# Side-chain replacements in a nanobody designed against a Eubacteriales protein

A tryptophan on a helix, with a lysine and two acidic residues nearby, marked the target site, which extended across neighbouring strands and a loop. The target was the large polyvalent protein associated domain-containing protein from Eubacteriales, possibly a single domain of it, and the binder was a nanobody (VHH).

Target sequence: MIGRKDILSIPYLKKTAFTGSYEGLRFRFAVVKKEVLPDGEQGKEIQLLEVTAWEGPYGFDATPEEKKQRLEMDFSEEGIQKGIDWLNELWNQEPKRWIAAKSNW

Starting nanobody: QVQLVESGGALVQPGGSLRLSCAASGFLFYLYNFRWYRQAPGKEREWVAGIDNVRDDTSYEDSVKGRFTISRDDARNTVYLQMNSLKPEDTAVYYCAKSNNYLTSKAYLYWGQGTQVTVSS

Predicted structure:
Amino acid sequence: MIGRKDILSIPYLKKTAFTGSYEGLRFRFAVVKKEVLPDGEQGKEIQLLEVTAWEGPYGFDATPEEKKQRLEMDFSEEGIQKGIDWLNELWNQEPKRWIAAKSNW
Amino acid sequence: QVQLVESGGALVQPGGSLRLSCAASGFLFYLYNFRWYRQAPGKEREWVAGIDNVRDDTSYEDSVKGRFTISRDDARNTVYLQMNSLKPEDTAVYYCAKSNNYLTSKAYLYWGQGTQVTVSS
């Protein structure tokens, strides 16, 4: 299972995306900025944690967008933990899918 | 299997109240965001309210602010829409939707089957 210690710190994530893998599941944690419209106001920019998952063995840039799954949450320790829970849910629901992606001959 | 089942729609008088429920199953409910949409006859489906997975932030379309309240109960895997001071223009089929994206209506939306609300004297 992926745990909190497998993911880098909030100060690191503020500066750059973090990528990793678990048994064929490749993943990326990145801070993204989004414009949202609070009630009656011009666009407001917020920071979110974007978590992306895809089948290995290729990296984020080499993988087509249609093969990626994403979830957005608050950029916080709670949000990081929810991202971890989501990756583990994906893996646990289809373990043969991810194991088959560990290496590509 | 992902399922969203709406209930609670009814015929009510103007000024009345209804509480809609959206029962969810087949996924870890607390990870996701939820939206209510509605579709009146001859109109496109429109966003009504949203609630997000962290901080339980809520948002509302201008015409329902102060009258409608979205909420979630993670222990019961259920999203609610409390609708007060109902008006005839609130008449529509109301849909619950699951979203991966914060506050935006654009991303992946998984839809329920809808529940009919009719506000008529």
């Amino acid at each position: 299972m992926i745990g909190r210690k497998d993911i880098l710190s909030i100060p690191y994530l503020k500066k750059t995306a973090f990528t990793g893998s678990y048994e064929g599941l490749r993943f990326r944690f990145a801070v993204v900025k989004k414009e949202v419209l609070p009630d009656g106001e011009q666009g407001k920019e917020i920071q979110l944690l974007e978590v992306t998952a895809w089948e290995g063995p290729y990296g984020f840039d080499a993988t087509p967008e249609e093969k990626k799954q994403r979830l957005e949450m608050d950029f916080s320790e709670e949000g990081i933990q929810k991202g971890i829970d989501w990756l583990n849910e994906l893996w646990n629901q289809e373990p043969k899918r991810w194991i088959a992606a560990k290496s590509n001959w | 299997q992902v399922q969203l089942v709406e209930s609670g729609g009814a015929l009510v008088q103007p000024g009345g109240s209804l509480r809609l429920s959206c029962a969810a199953s087949g996924f870890l409910f607390y990870l996701y965001n939820f939206r209510w949409y509605r579709q009146a006859p001859g109109k496109e489906r429109e966003w009504v309210a949203g609630i997000d997975n962290v901080r339980d932030d809520t948002s509302y379309e201008d015409s329902v602010k102060g009258r409608f309240t979205i909420s979630r109960d993670d222990a019961r895997n259920t999203v609610y829409l409390q609708m007060n001071s109902l008006k005839p223009e609130d008449t529509a089929v109301y849909y619950c939707a699951k979203s991966n994206n914060y506050l935006t209506s654009k991303a992946y939306l998984y839809w329920g089957q809808g529940t009919q609300v009719t506000v008529s004297s």

All structures and outcomes were computed, not measured, and real binding may differ. Numbering ran sequentially along each chain, without an antibody scheme. Replacements were made in the nanobody, and each variant was built from and compared with the best design so far, the incumbent.

## N53→S and R55→G

In CDR2, the backbone of N53 hydrogen-bonded to target K82, and R55 formed a salt bridge with target D74. Replacing both gave a large predicted loss. The variant could not be placed reliably, so the removed charge and a more flexible loop were only possible causes.

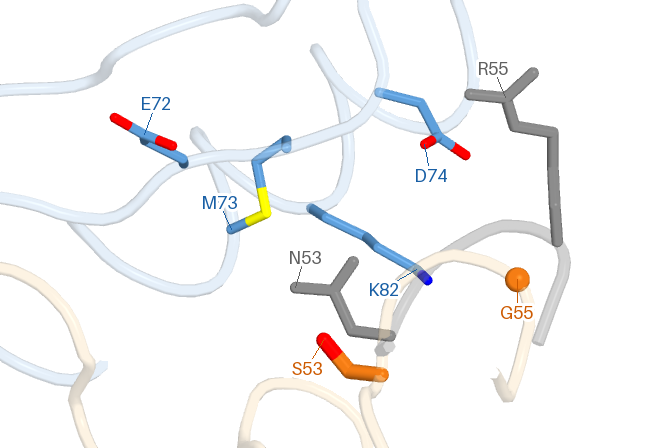
N53→S and R55→G near target E72, M73, D74 and K82, with old side chains gray, new ones orange and target residues blue. Dashes in these pictures mark polar contacts in a single prediction; some don't hold up in repeat predictions, and the text doesn't count them.

## N100→K and N101→K

N100 in CDR3 lay against target L71, hydrogen-bonded to the backbone of target R70 and paired backbone to backbone with target E72, which N101 only grazed. The two lysines were predicted to be severely damaging. No dependable pose emerged; long, charged side chains may have disrupted the close fit along this strand.

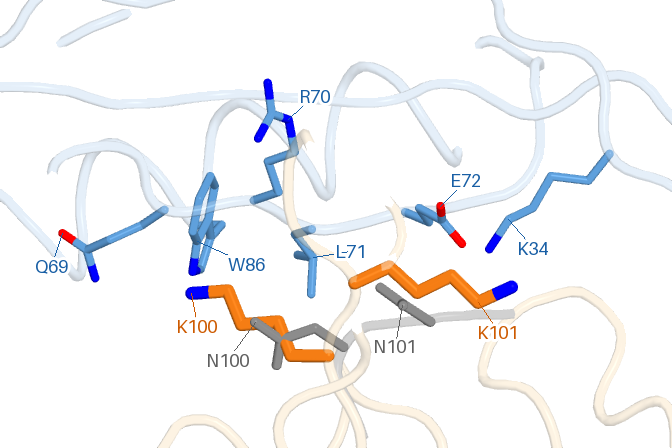
N100→K and N101→K overlaid on the incumbent's pose, beside target R70, L71 and E72.

## L31→R and Y102→L

L31 in CDR1 rested on target K82, D85 and W86. Y102 in CDR3 covered target I46 and L48, with a backbone hydrogen bond to target E72. A large predicted loss followed, leaving the binding geometry uncertain. Arginine plausibly suited the nonpolar tryptophan surface poorly, although its effect was not isolated.

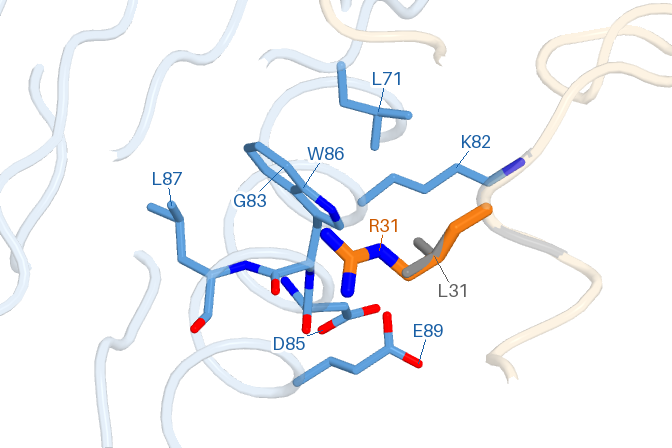
L31→R superimposed on the incumbent's pose, near target K82, D85 and W86.

## R55→G and T104→Y

R55 supplied the salt bridge to target D74, while T104 in CDR3 brushed target K34. This variant was predicted to be damaging. Neither new residue held a steady contact, suggesting that the tyrosine offered nothing to offset removal of the arginine.

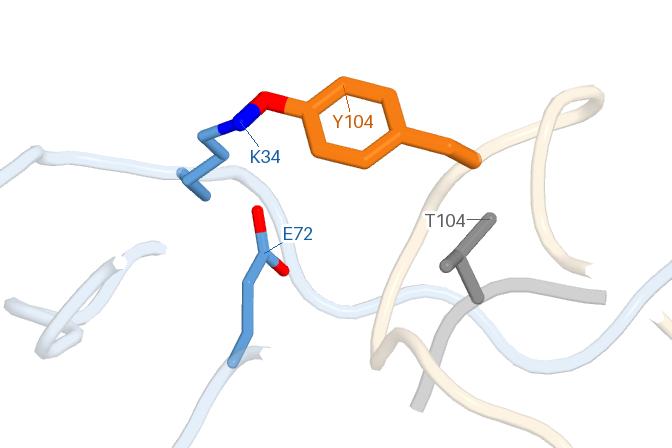
T104→Y near target K34 and E72, with the incumbent overlaid on the new pose.

## L31→V and V54→I

L31 contacted target K82, D85 and W86, and V54 in CDR2 contacted target M73 and D74. The replacements were predicted to be tolerated, but brought no gain and were not kept. V31 exchanged target D85 for L71, and I54 additionally reached target E78 and K82. Binder Y32 lost its hydrogen bond to target E89, perhaps cancelling the added packing.

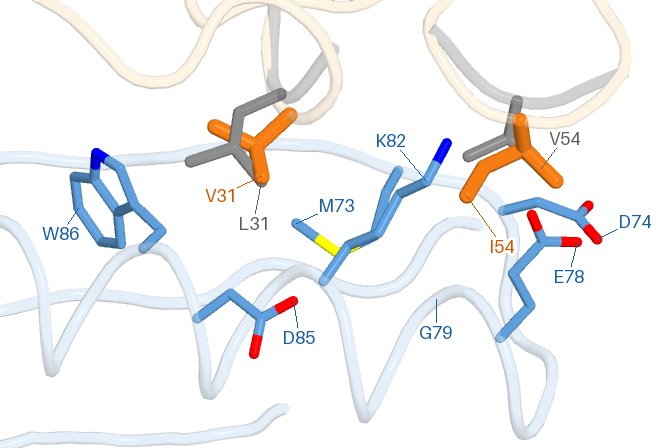
L31→V and V54→I with target M73, D74, E78, K82 and W86.

## V54→I and N100→P

V54 sat on target M73 and D74, and N100 ran along target R70 to E72. The predicted loss was large, and no credible pose remained. Because I54 had been tolerated alongside V31, proline was the likelier cause: it lacks a backbone amide hydrogen and fits strand pairing poorly.

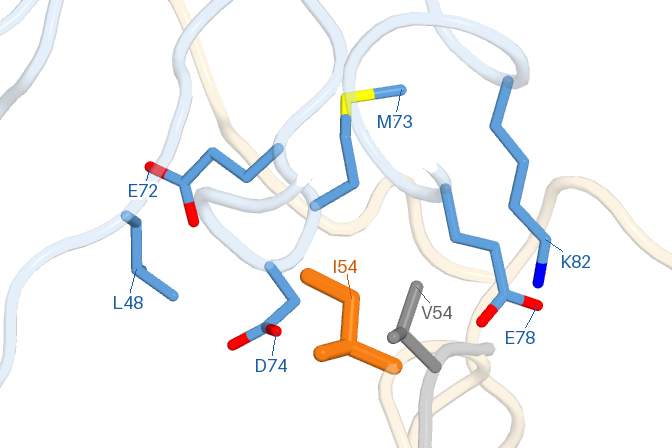
V54→I laid onto the incumbent's pose, near target M73, D74, E78 and K82.

## L31→V and V54→S

L31 lay on the target helix at K82, D85 and W86, and V54 on target M73 and D74. This pair was predicted to be advantageous and was carried forward. V31 packed against target L71, K82 and W86, while S54 only skimmed target D74 and K82. Binder L28 and Y30 gained packing on target D85, and binder N33 bonded to the target E72 backbone, though Y32 lost its bond to target E89.

Only position 54 distinguished this variant from the tolerated V31/I54 pair. A small polar residue therefore seemed to suit these charged surroundings better than isoleucine.

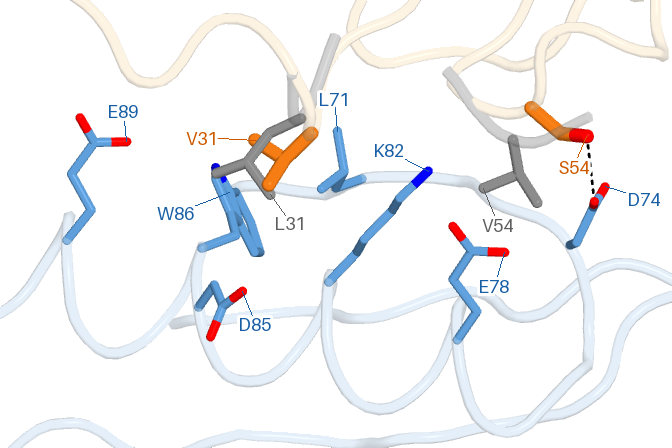
L31→V and V54→S with target L71, D74, K82 and W86.

## N33→Y and Y102→N

N33 in CDR1 hydrogen-bonded to the target E72 backbone. Y102 covered target I46 and L48 and bonded through its own backbone to target E72. The prediction was essentially unchanged, and the incumbent stayed. In a shifted pose, Y33 packed against target E72, which N102 scarcely reached. New contacts from binder S54 and R55 to target D74 may have compensated for the lost aromatic packing.

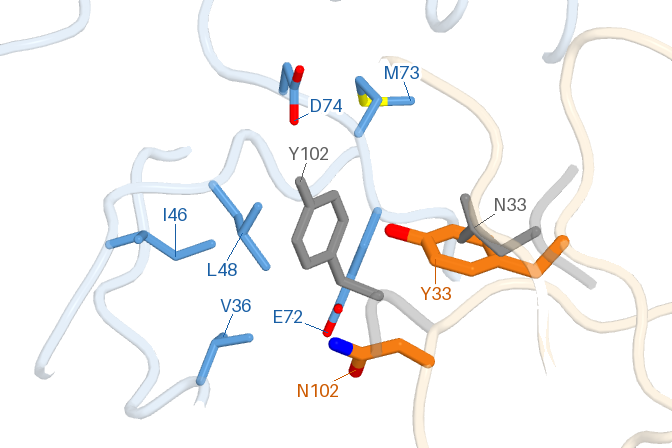
N33→Y and Y102→N near target I46, L48, E72 and D74.

## Y30→F and N100→P

Y30 in CDR1 leaned on target K82 and D85 and hydrogen-bonded to the latter, while N100 paired with the target strand. The variant was predicted to be highly damaging and had no reliable pose. Proline again looked the probable cause, but removal of the tyrosine hydroxyl could have contributed.

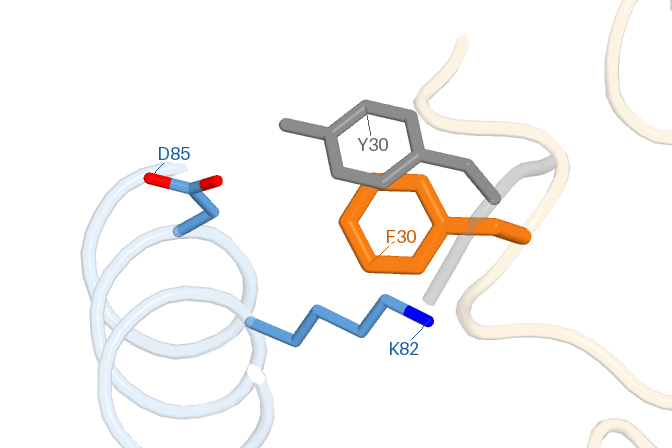
Y30→F beside target K82 and D85.

## D52→Y and N100→Y

D52 in CDR2 held a negative charge close to target D74, and N100 contacted target R70, L71 and E72. The result was a predicted loss. Y52 made no lasting contact. Y100 kept the packing and backbone pairing but lacked the hydrogen bond to target R70, hinting that asparagine's compact amide mattered there.

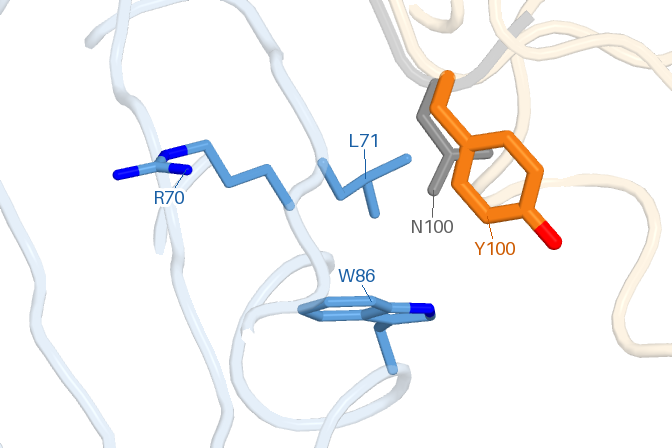
N100→Y with target R70, L71 and W86.

## R55→G and T104→R

In this incumbent, R55 had no stable target contact, and T104 lightly touched target K34, V36 and L37. Their replacement brought a large predicted loss. The pose shifted, with R104 forming a salt bridge to target E65 but approaching the like-charged target R70. Binder V31, Y32 and N33 lost interactions with target L71, W86 and E72, respectively, although Y32 gained contacts with target E89. The new interactions apparently did not repay the disturbance to CDR1.

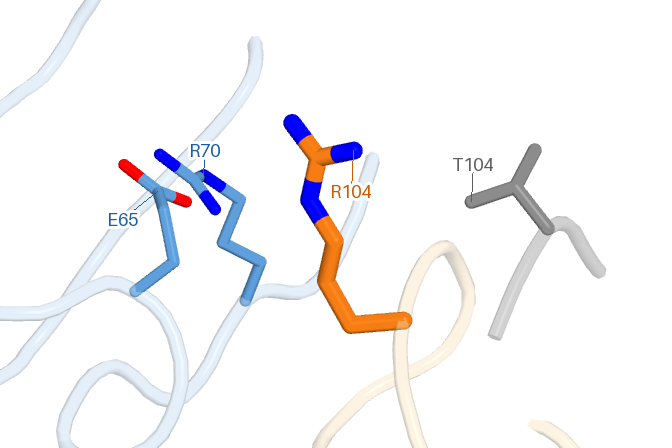
T104→R near target E65 and R70, with the incumbent superimposed on the new pose.

## N33→S and D52→S

N33 bonded to the backbone of target E72, and D52 sat near the similarly charged target D74. The two serines gave a large predicted gain, and the variant became the incumbent. Neither serine touched the target steadily. Instead, binder S54 and Y102 gained packing on target D74, and binder T104 hydrogen-bonded to target E72, while N53 lost packing on target K82.

Relief of charge repulsion, together with reduced bulk, may have let the loops settle against this acidic stretch. Neither replacement was tested alone, and removing the charge had not sufficed when D52→Y accompanied N100→Y.

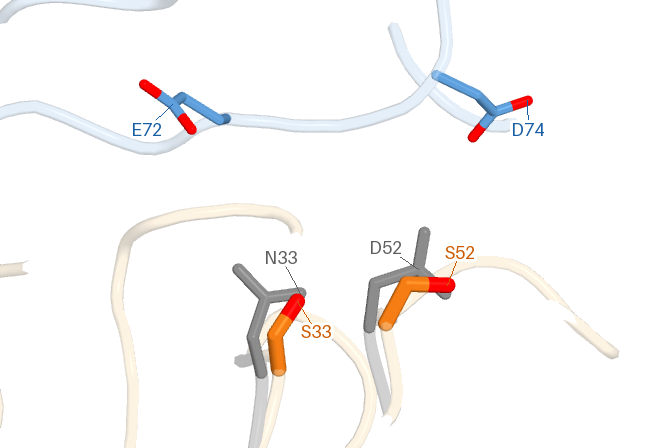
N33→S and D52→S with target E72 and D74.

## F27→V and Y30→E

F27 in CDR1 grazed target E89, while Y30 packed against target K82 and D85 and hydrogen-bonded to the aspartate. The pair was predicted to be damaging. V27 had no steady contact, and E30 hardly reached target K82. Binder S54 and T104 also lost their hydrogen bonds. Glutamate probably served poorly because it removed the ring and brought negative charge toward target D85.

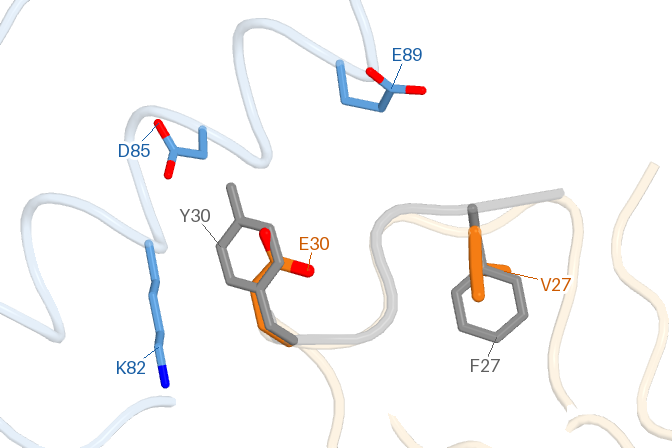
F27→V and Y30→E beside target K82, D85 and E89.

## V31→R and S105→Y

V31 nestled against target K82 and W86, and S105 in CDR3 made glancing contact with target E35 and L37. A large loss was predicted, with no trustworthy placement. This echoed the earlier variant with arginine at position 31, although the bulky tyrosine may also have interfered.

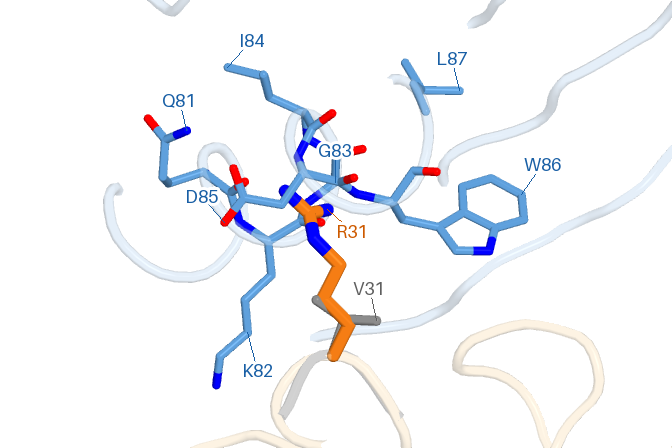
V31→R overlaid on the incumbent's pose, near target K82, D85 and W86.

## L28→I and L103→A

L28 in CDR1 lay across target D85 and E89, with a backbone hydrogen bond to the latter. L103 in CDR3 paired backbone to backbone with target L37. These replacements were predicted to be strongly damaging. I28 retained only packing on target E89. A103 kept its backbone bond, but neighbouring Y102 lost packing on target L48 and M73 and its bond to target E72. Either leucine may have helped position its loop.

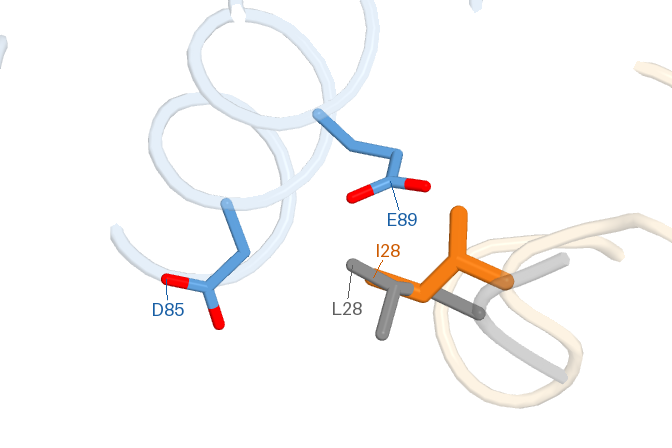
L28→I with target D85 and E89.

## V31→D and T104→K

V31 contacted target K82 and W86, while T104 rested on target K34 and hydrogen-bonded to target E72. The outcome was a large predicted loss. The nanobody adopted a different pose, in which D31 held no steady contact and K104 just reached target Q42. Aspartate plausibly disfavoured the nonpolar patch, and lysine may have been repelled by target K34.

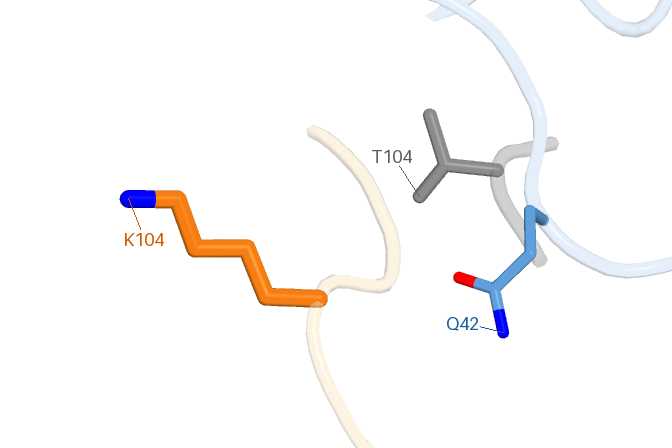
T104→K near target Q42, with the incumbent laid onto the new pose.

## F27→Y and Y102→H

F27 brushed target E89. Y102 spanned target I46, L48, E72, M73 and D74, with a backbone bond to the glutamate. The variant was predicted to be tolerated and did not displace the incumbent. Y27 packed against target E89, while H102 kept the backbone bond and the contact with target L48 and added a hydrogen bond to target D74. Binder L28 gained contact with target W86 as V31 and Y32 lost theirs, so the changes appeared to balance.

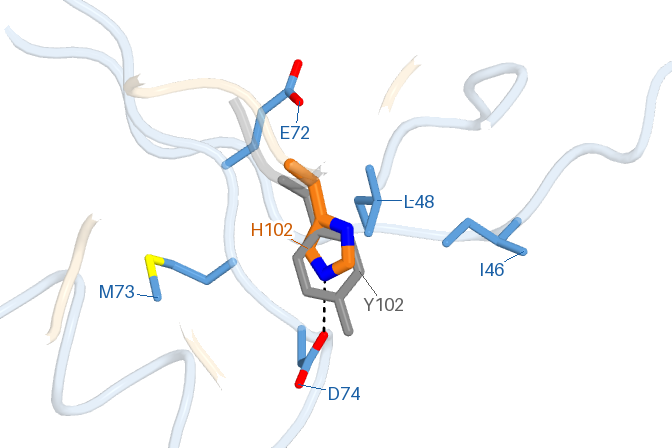
Y102→H with target I46, L48, E72, M73 and D74.

## The design with L31→V, N33→S, D52→S and V54→S

The best design carried these four replacements and showed a large predicted gain over the start, with a confidently modelled interface.

Final nanobody: QVQLVESGGALVQPGGSLRLSCAASGFLFYVYSFRWYRQAPGKEREWVAGISNSRDDTSYEDSVKGRFTISRDDARNTVYLQMNSLKPEDTAVYYCAKSNNYLTSKAYLYWGQGTQVTVSS

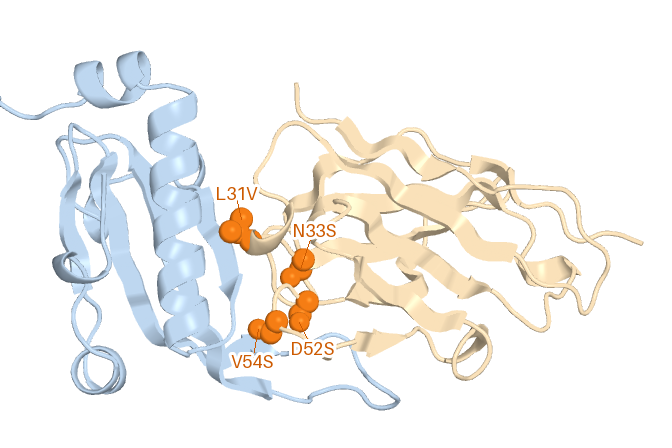
The final complex, with the target pale blue, the binder pale orange and side chains that differ from the start as orange spheres.

In the model, binder L28, Y30, V31 and Y32 held the target helix around W86. Binder N53, S54 and N100 to Y102 followed target R70 to D74, supported by binder T104. Binder W47, S59, K65 and L103 met the target loop from L37 to D39.

Because replacements came in pairs, preferences at single binder positions remained inferences. Against the helix, the predictions favoured leucine at 28, tyrosine at 30 and an aliphatic residue at 31. Near the acidic target E72 and D74, they favoured small, neutral, polar side chains at 33, 52 and 54. In CDR3, they favoured keeping asparagine at 100, leucine at 103 and threonine at 104, whereas 102 accommodated histidine or asparagine in place of tyrosine.

The predictions disfavoured every variant with a charge at 31, glycine at 55, a larger residue at 104, or proline, lysine or tyrosine at 100. Overall, they favoured nonpolar packing by the tryptophan, intact backbone pairing along the strand, and little bulk or negative charge in CDR2 facing target D74.